Interviewer: The target is the archaeal signal recognition particle 19 kDa protein, and the binder is a nanobody.

Target sequence: MVVWPSNIDSTKSRSEGRKISLKDSVKSPKPKELIEAAKELGILISVEEKSYPSNWWQEKTRIIVLKSKRKIELLKELASKIKEIRMRKRQ

Starting nanobody: QVQLVESGGGLVQPGGRLRLSCAASGFTGPIDNMQWYRQSPGTERELVAAILYRLGGTDYGDSVKGRFTISRDNAKTTVYLEMNSLKPEDTATYYCSALSDYTNYWGRGTQVTVSS

Backbone model:
């Protein structure tokens, strides 16, 4: 299952790629945070980087995860895990 | 330095079988997963199969489910792709990859050609 940072990003509209509600989303998730969250949940399969010759501002990194449950449920867990990771790093 | 070396590619007829091998060396940290990708001319590289080292389990692309099997050698950092019931659309360069330390590392690829 493919996951982009924008899929769980509260700063993005649904037309920009958000797949879950604003309240379940996380603000401006970084690719490294998404990777770390997927590793901690034990679902990370692969990290893919795309090169865009004309558009440097587009998302470059996506992850492939195990589809152990419904996509929306996995996205909510990833967002929640990032929030948890951020809380740990503030201490 | 990290190296991933694929072998076992070749020319086979439709319905045939091949086994690919990938030997991993030079990693300074743990390998989390290993994968097989493939790419045909004019297409994007696609994930074919993955094996999870820590948690166990495998995952496959929809087009190869039931025909391809990924496995590993427990004594070595070698991964295999057993390909059965090969079709012309399986023709591609097959790349081994390994996930370690937030990044995928890539081999040079091995060619698989399925043609009558």

Which site does the nanobody meet?

Designer: A strand running through target Ile45, Ser46, Val47 and Glu48, with a neighbouring helix and loops. All structures and binding effects here are computed, with no experimental test. Numbering is sequential along each chain, not an antibody scheme. Candidates carry nanobody edits and are compared with the reference, the best design so far.

Interviewer: Does N33D with L99I and Y102K weaken or strengthen the association?

Designer: It is predicted to weaken it greatly. In the reference, binder Asn33 hydrogen-bonds to the backbone of target Leu44 and Ile45, while binder Leu99 and Tyr102 rest on the strand and helix. The candidate has no reliable pose, so its contacts are unknown.

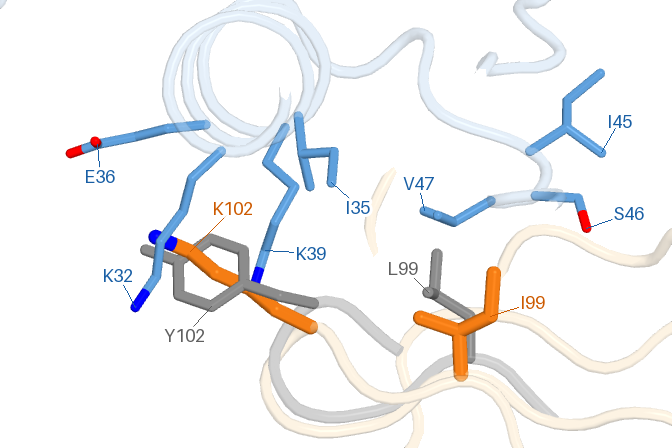
Y102K and L99I near target Ile35 and Val47, with old side chains gray, new ones orange and target residues blue. Each close-up shows one of several predicted models, with close polar atoms joined by dashes; the text counts only contacts that most of the models share.

Interviewer: Do D32N and L52Y strengthen the nanobody's hold?

Designer: No, predicted binding gets far weaker, with no dependable pose. Binder Asp32 loses the charge that pairs with target Lys39, and tyrosine may crowd target Ile45 and Leu66, where leucine fits.

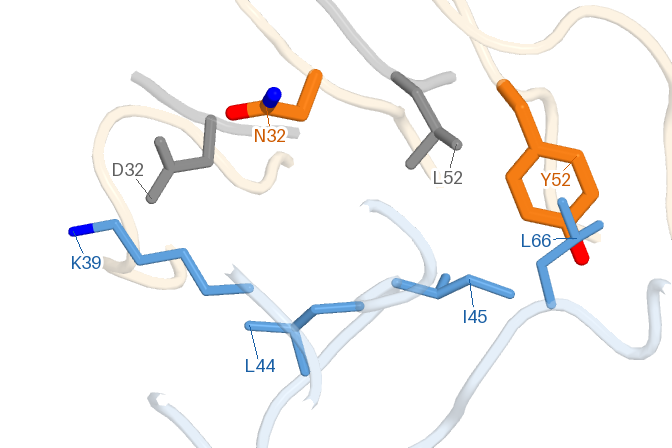
L52Y and D32N with target Lys39, Ile45 and Leu66.

Interviewer: Do L55Y and L99R compromise recognition?

Designer: Yes, severely in the model, leaving the placement uncertain. Binder Leu55 lies against target Gly42, and binder Leu99 against target Leu44 and Val47, a nonpolar patch that probably suits arginine poorly.

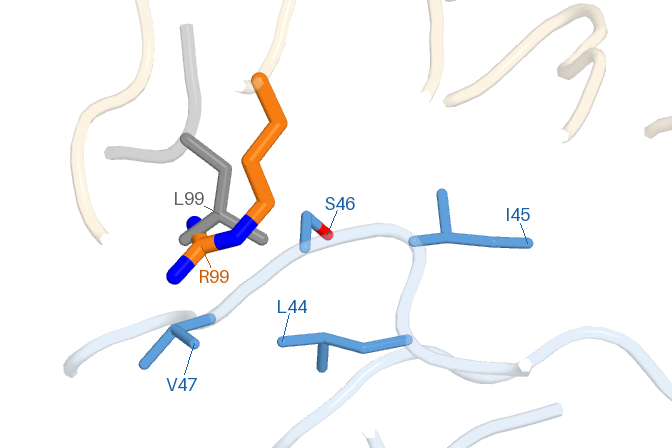
L99R beside target Leu44 and Val47.

Interviewer: Is the candidate with D32E, N33S and Y102D a stronger binder than the reference?

Designer: No, it is predicted to be equivalent, so it isn't kept. Glutamate retains the salt bridge to target Lys39, and serine the backbone bond to target Ile45. Aspartate covers less helix than tyrosine but also pairs with target Lys39, perhaps compensating.

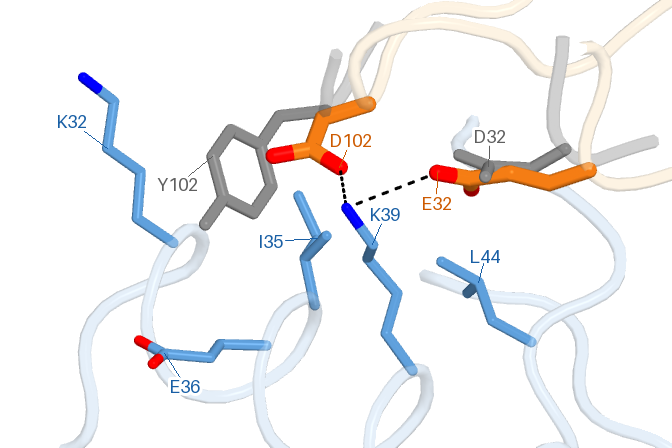
Y102D and D32E near target Ile35 and Lys39.

Interviewer: Do D32Y, Q35S and L55D weaken or strengthen the association?

Designer: They weaken it sharply in the prediction, and no credible pose emerges. Tyrosine cannot form the salt bridge to target Lys39, serine may fall short of glutamine's bond to the target Ile45 backbone, and aspartate puts charge beside target Gly42.

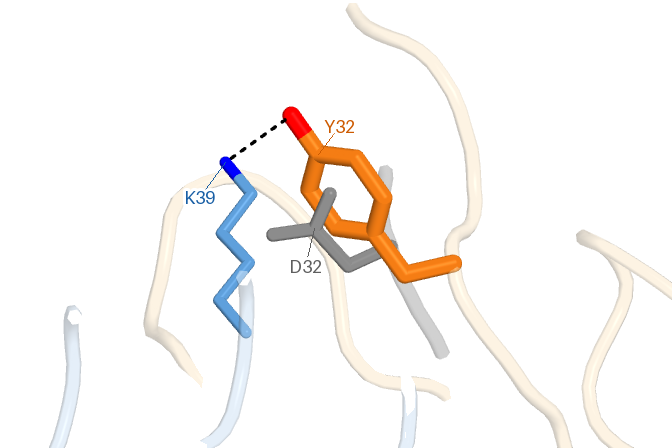
D32Y beside target Lys39.

Interviewer: Do L55S and D59I tighten the hold?

Designer: No, predicted binding stays roughly level, and the reference stands. Serine gives up target Gly42, while isoleucine reaches target Leu66 as well as Ile45. Binder Leu52 leaves target Ile45, and binder Glu44 gains a salt bridge to target Arg62. These shifts may cancel.

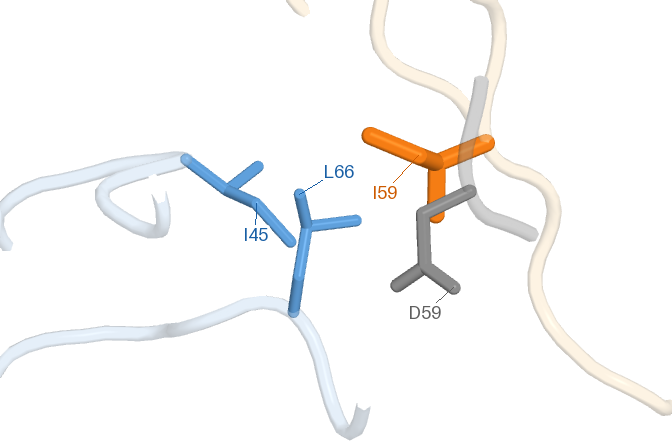
D59I with target Ile45 and Leu66.

Interviewer: Do Q35P, D59G and Y102H compromise recognition?

Designer: Yes, modelled recognition suffers badly, with no trustworthy pose. Proline cannot donate glutamine's hydrogen bond and may distort the nanobody's strand. Glycine removes a side chain touching target Ile45, and histidine offers the helix a smaller ring.

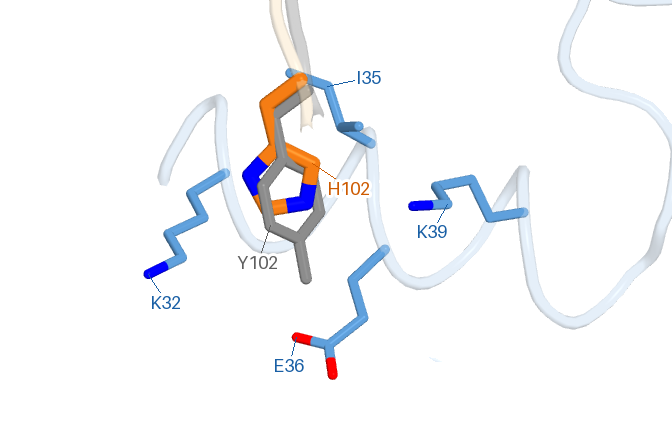
Y102H near target Ile35, Glu36 and Lys39.

Interviewer: Do L52P, L55I and N104Y make a stronger binder?

Designer: No, it is predicted to be far weaker and cannot be placed reliably. Binder Asn104 hydrogen-bonds to target Ser46 and the Val47 backbone, where tyrosine may be too bulky. Proline could also bend CDR2 away from target Ile45 and Leu66.

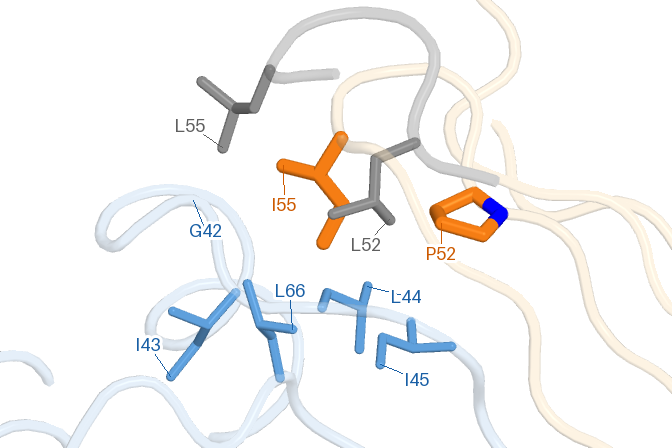
L55I and L52P near target Gly42, Ile45 and Leu66.

Interviewer: Do N33I and L99Q loosen or tighten the association?

Designer: They are expected to loosen it greatly, and the pose is unresolved. Isoleucine lacks the amide that bonds to the target backbone, while glutamine brings a polar group to target Leu44 and Val47. Either mismatch could be responsible.

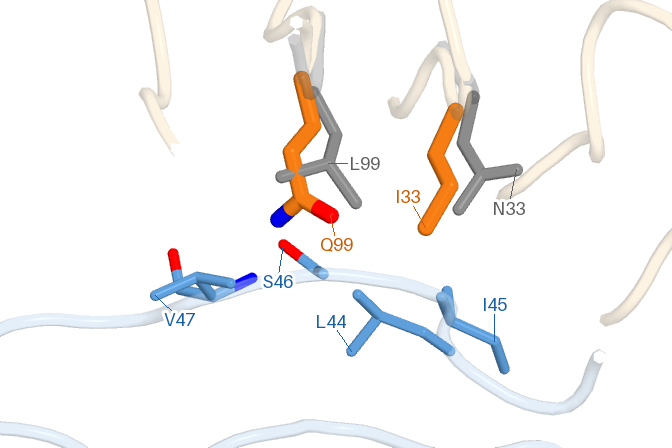
L99Q and N33I along target Leu44 to Val47.

Interviewer: Do L99M and Y102E strengthen the grip?

Designer: No, computed binding falls steeply, without a convincing pose. Flexible methionine may fit target Leu44 and Val47 less snugly than leucine, and glutamate removes the ring lying on target Ile35. Charge alone is a doubtful explanation, since an earlier candidate tolerates Y102D.

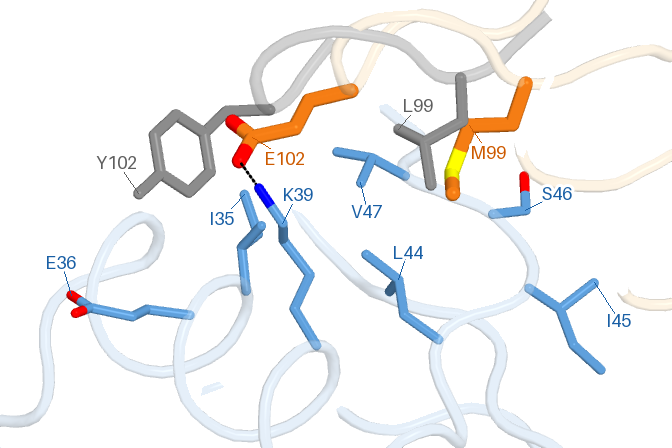
Y102E and L99M with target Ile35, Glu36 and Val47.

Interviewer: Do L55T, D59E and N104D impair recognition?

Designer: Yes, heavily in the prediction, with no settled pose. Threonine and glutamate alter side chains touching target Gly42 and Ile45. Aspartate cannot donate hydrogen bonds as asparagine does, and nearby target Glu48 may repel it.

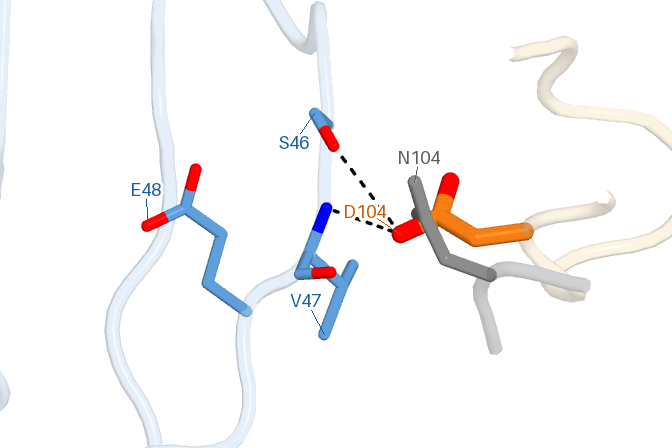
N104D beside target Ser46, Val47 and Glu48.

Interviewer: Is the A50W, Y102F and N104D candidate stronger than the reference?

Designer: No, it is modelled as much weaker, its placement uncertain. Binder Ala50 only grazes target Ile45, but tryptophan may overfill that space. Phenylalanine keeps a ring for the helix, while N104D again changes a hydrogen-bonding partner of the strand.

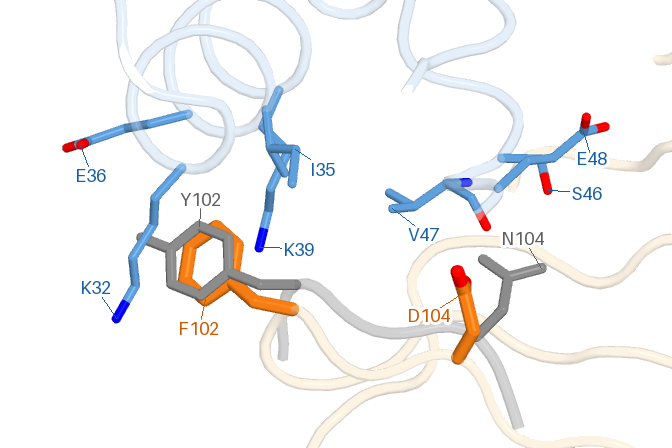
Y102F and N104D near target Ile35, Ser46 and Val47.

Interviewer: Which way do Q35I, L52Q and L99G move the association?

Designer: Toward far weaker predicted binding, with no reliable contacts to inspect. Isoleucine cannot supply glutamine's bond to the target Ile45 backbone, and replacing both leucines probably uncovers nonpolar surface around the target strand.

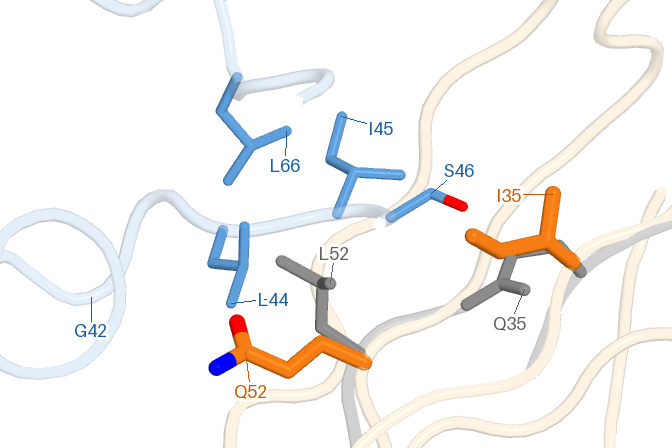
L52Q and Q35I with target Ile45, Ser46 and Leu66.

Interviewer: Do D32E, N33S and T103R strengthen the hold?

Designer: Yes, predicted binding strengthens, and this becomes the reference. Binder Glu32 lies against target Lys39 while keeping the salt bridge, and binder Ser33 retains the bond to the target Ile45 backbone. Binder position 103 makes no lasting contact before or after. D32E and N33S also appear in an equivalent candidate, so the contacts don't fully explain the gain.

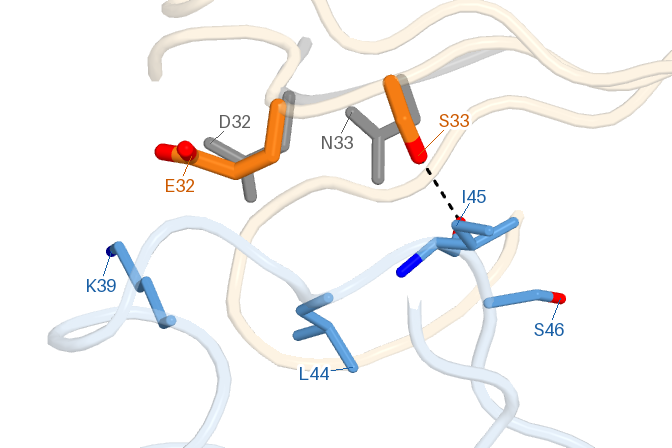
N33S and D32E near target Lys39 and Ile45.

Interviewer: Do T58W and N104T compromise recognition?

Designer: Yes, predicted recognition is far poorer. Binder Thr104 keeps the bond to the target Val47 backbone but loses the one to target Ser46. Binder position 58 only brushes target Leu66 either way, so the lost bond is the likelier cause.

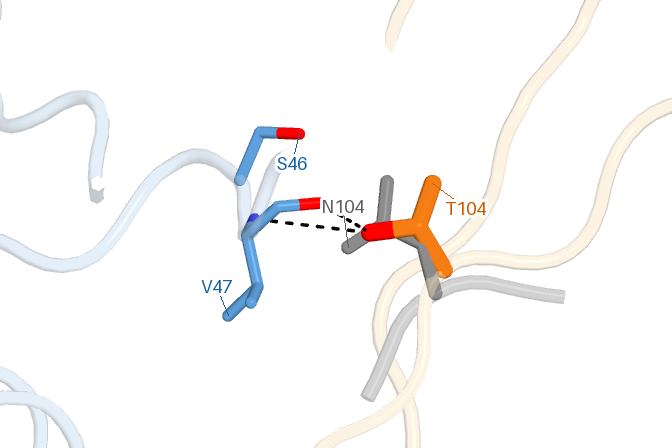
N104T beside target Ser46 and Val47.

Interviewer: Do E32T and G57R give a stronger binder?

Designer: Yes, it is predicted to be stronger, and both carry forward. Threonine gives up the salt bridge and only skims target Lys39 and Leu44. Arginine rests on target Leu66 where glycine has no stable contact, and binder Leu99 adds target Ser46. The new packing may outweigh the lost charge pair.

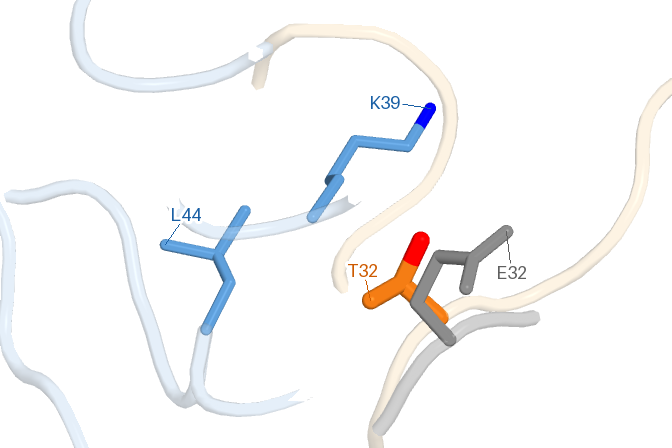
E32T near target Lys39 and Leu44.

Interviewer: Do T58S, D59G and Y102L weaken or strengthen the association?

Designer: They weaken it greatly in the model. Binder Asp59 meets target Ile45 and Leu66, whereas glycine merely grazes the latter, as binder position 58 does throughout. Leucine keeps tyrosine's contact with target Ile35 but loses target Lys32. Binder Gln35 and Leu99 also stop packing against target Ser46, so sparser contact is a plausible cause.

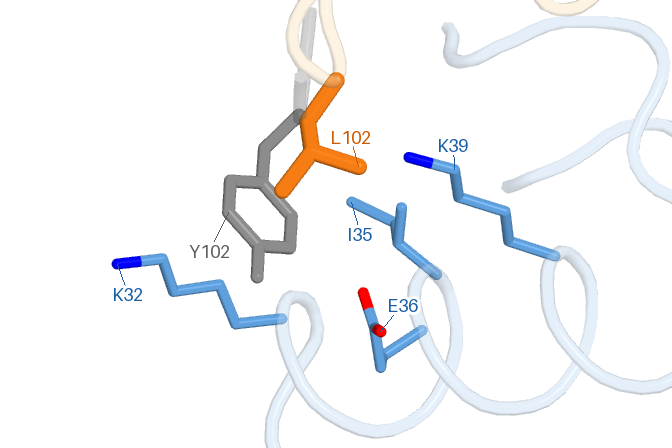
Y102L with target Lys32, Ile35 and Glu36.

Interviewer: Do S33T, A50S and D59G improve the grip?

Designer: No, expected binding is much weaker, with no dependable pose. All these positions border target Ile45. Threonine's methyl may disturb the backbone bond, serine adds polarity beside a nonpolar residue, and glycine removes packing.

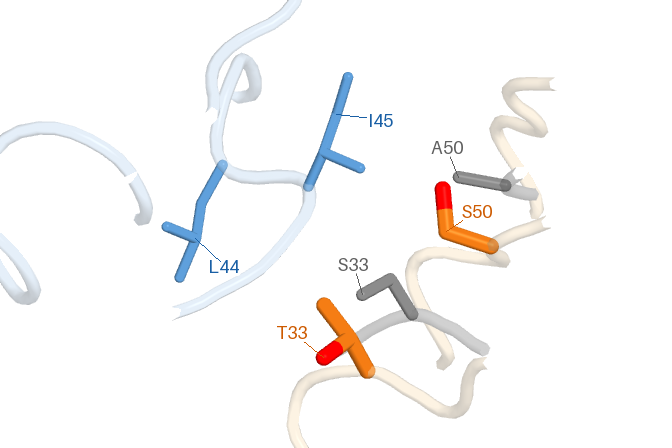
S33T and A50S beside target Leu44 and Ile45.

Interviewer: Do Y53F, T58K and D59Y compromise recognition?

Designer: No, predicted recognition improves, and the edits are kept. Tyrosine meets target Ile45 and Leu66 as aspartate does, but its ring probably suits them better. Binder position 53 still lacks steady contact, and 58 still grazes target Leu66. Binder Leu52 gains target Leu44, and binder Arg57 bonds to the target Gly42 backbone. No single edit can take the credit.

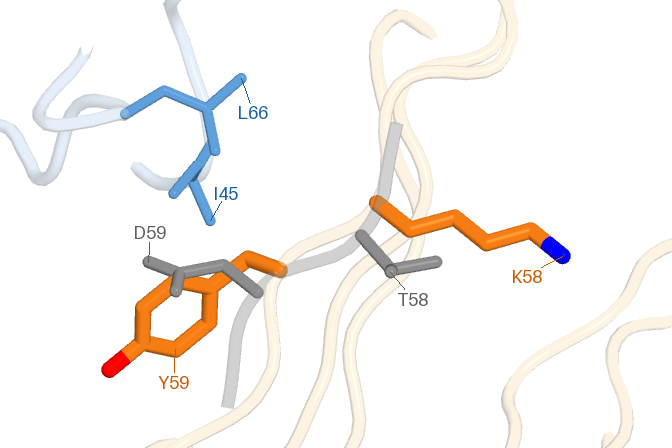
D59Y and T58K near target Ile45 and Leu66.

Interviewer: Which design is best overall?

Designer: That one, with a confidently modelled interface and predicted binding far better than at the start. It carries D32T, N33S, Y53F, G57R, T58K, D59Y and T103R.

Final sequence: QVQLVESGGGLVQPGGRLRLSCAASGFTGPITSMQWYRQSPGTERELVAAILFRLGRKYYGDSVKGRFTISRDNAKTTVYLEMNSLKPEDTATYYCSALSDYRNYWGRGTQVTVSS

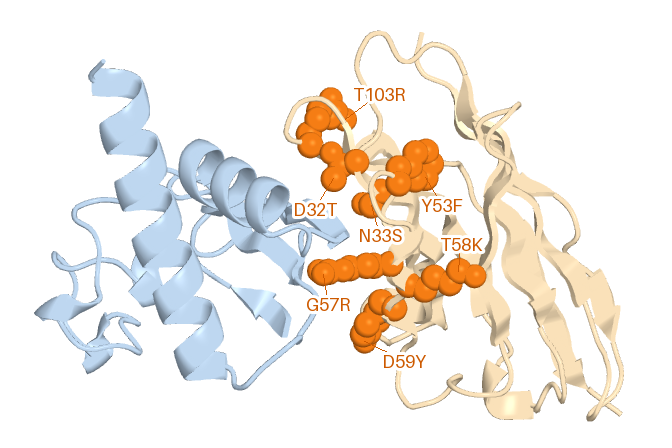
The final complex, with the target pale blue, the binder pale orange and side chains that differ from the start as orange spheres.

Interviewer: What does this target want from a binder?

Designer: The predictions favor neutral hydrogen-bonding side chains along its strand: binder Ser33 and Gln35 for the target Ile45 backbone, binder Tyr37 for target Ser46 and Glu48, and binder Asn104 for target Ser46 and the Val47 backbone.

Around these, they favor nonpolar packing. Binder Leu52 and Leu99 cover target Leu44 and its neighbours, binder Arg57 and Tyr59 meet target Leu66, and binder Tyr102 lies along the helix, hydrogen-bonding to target Glu36. A salt bridge to target Lys39 appears dispensable.

They disfavor candidates that replace binder Gln35, Leu52, Leu99 or Asn104, or put glycine at binder position 59, although each of those warnings rests on edits made in combination.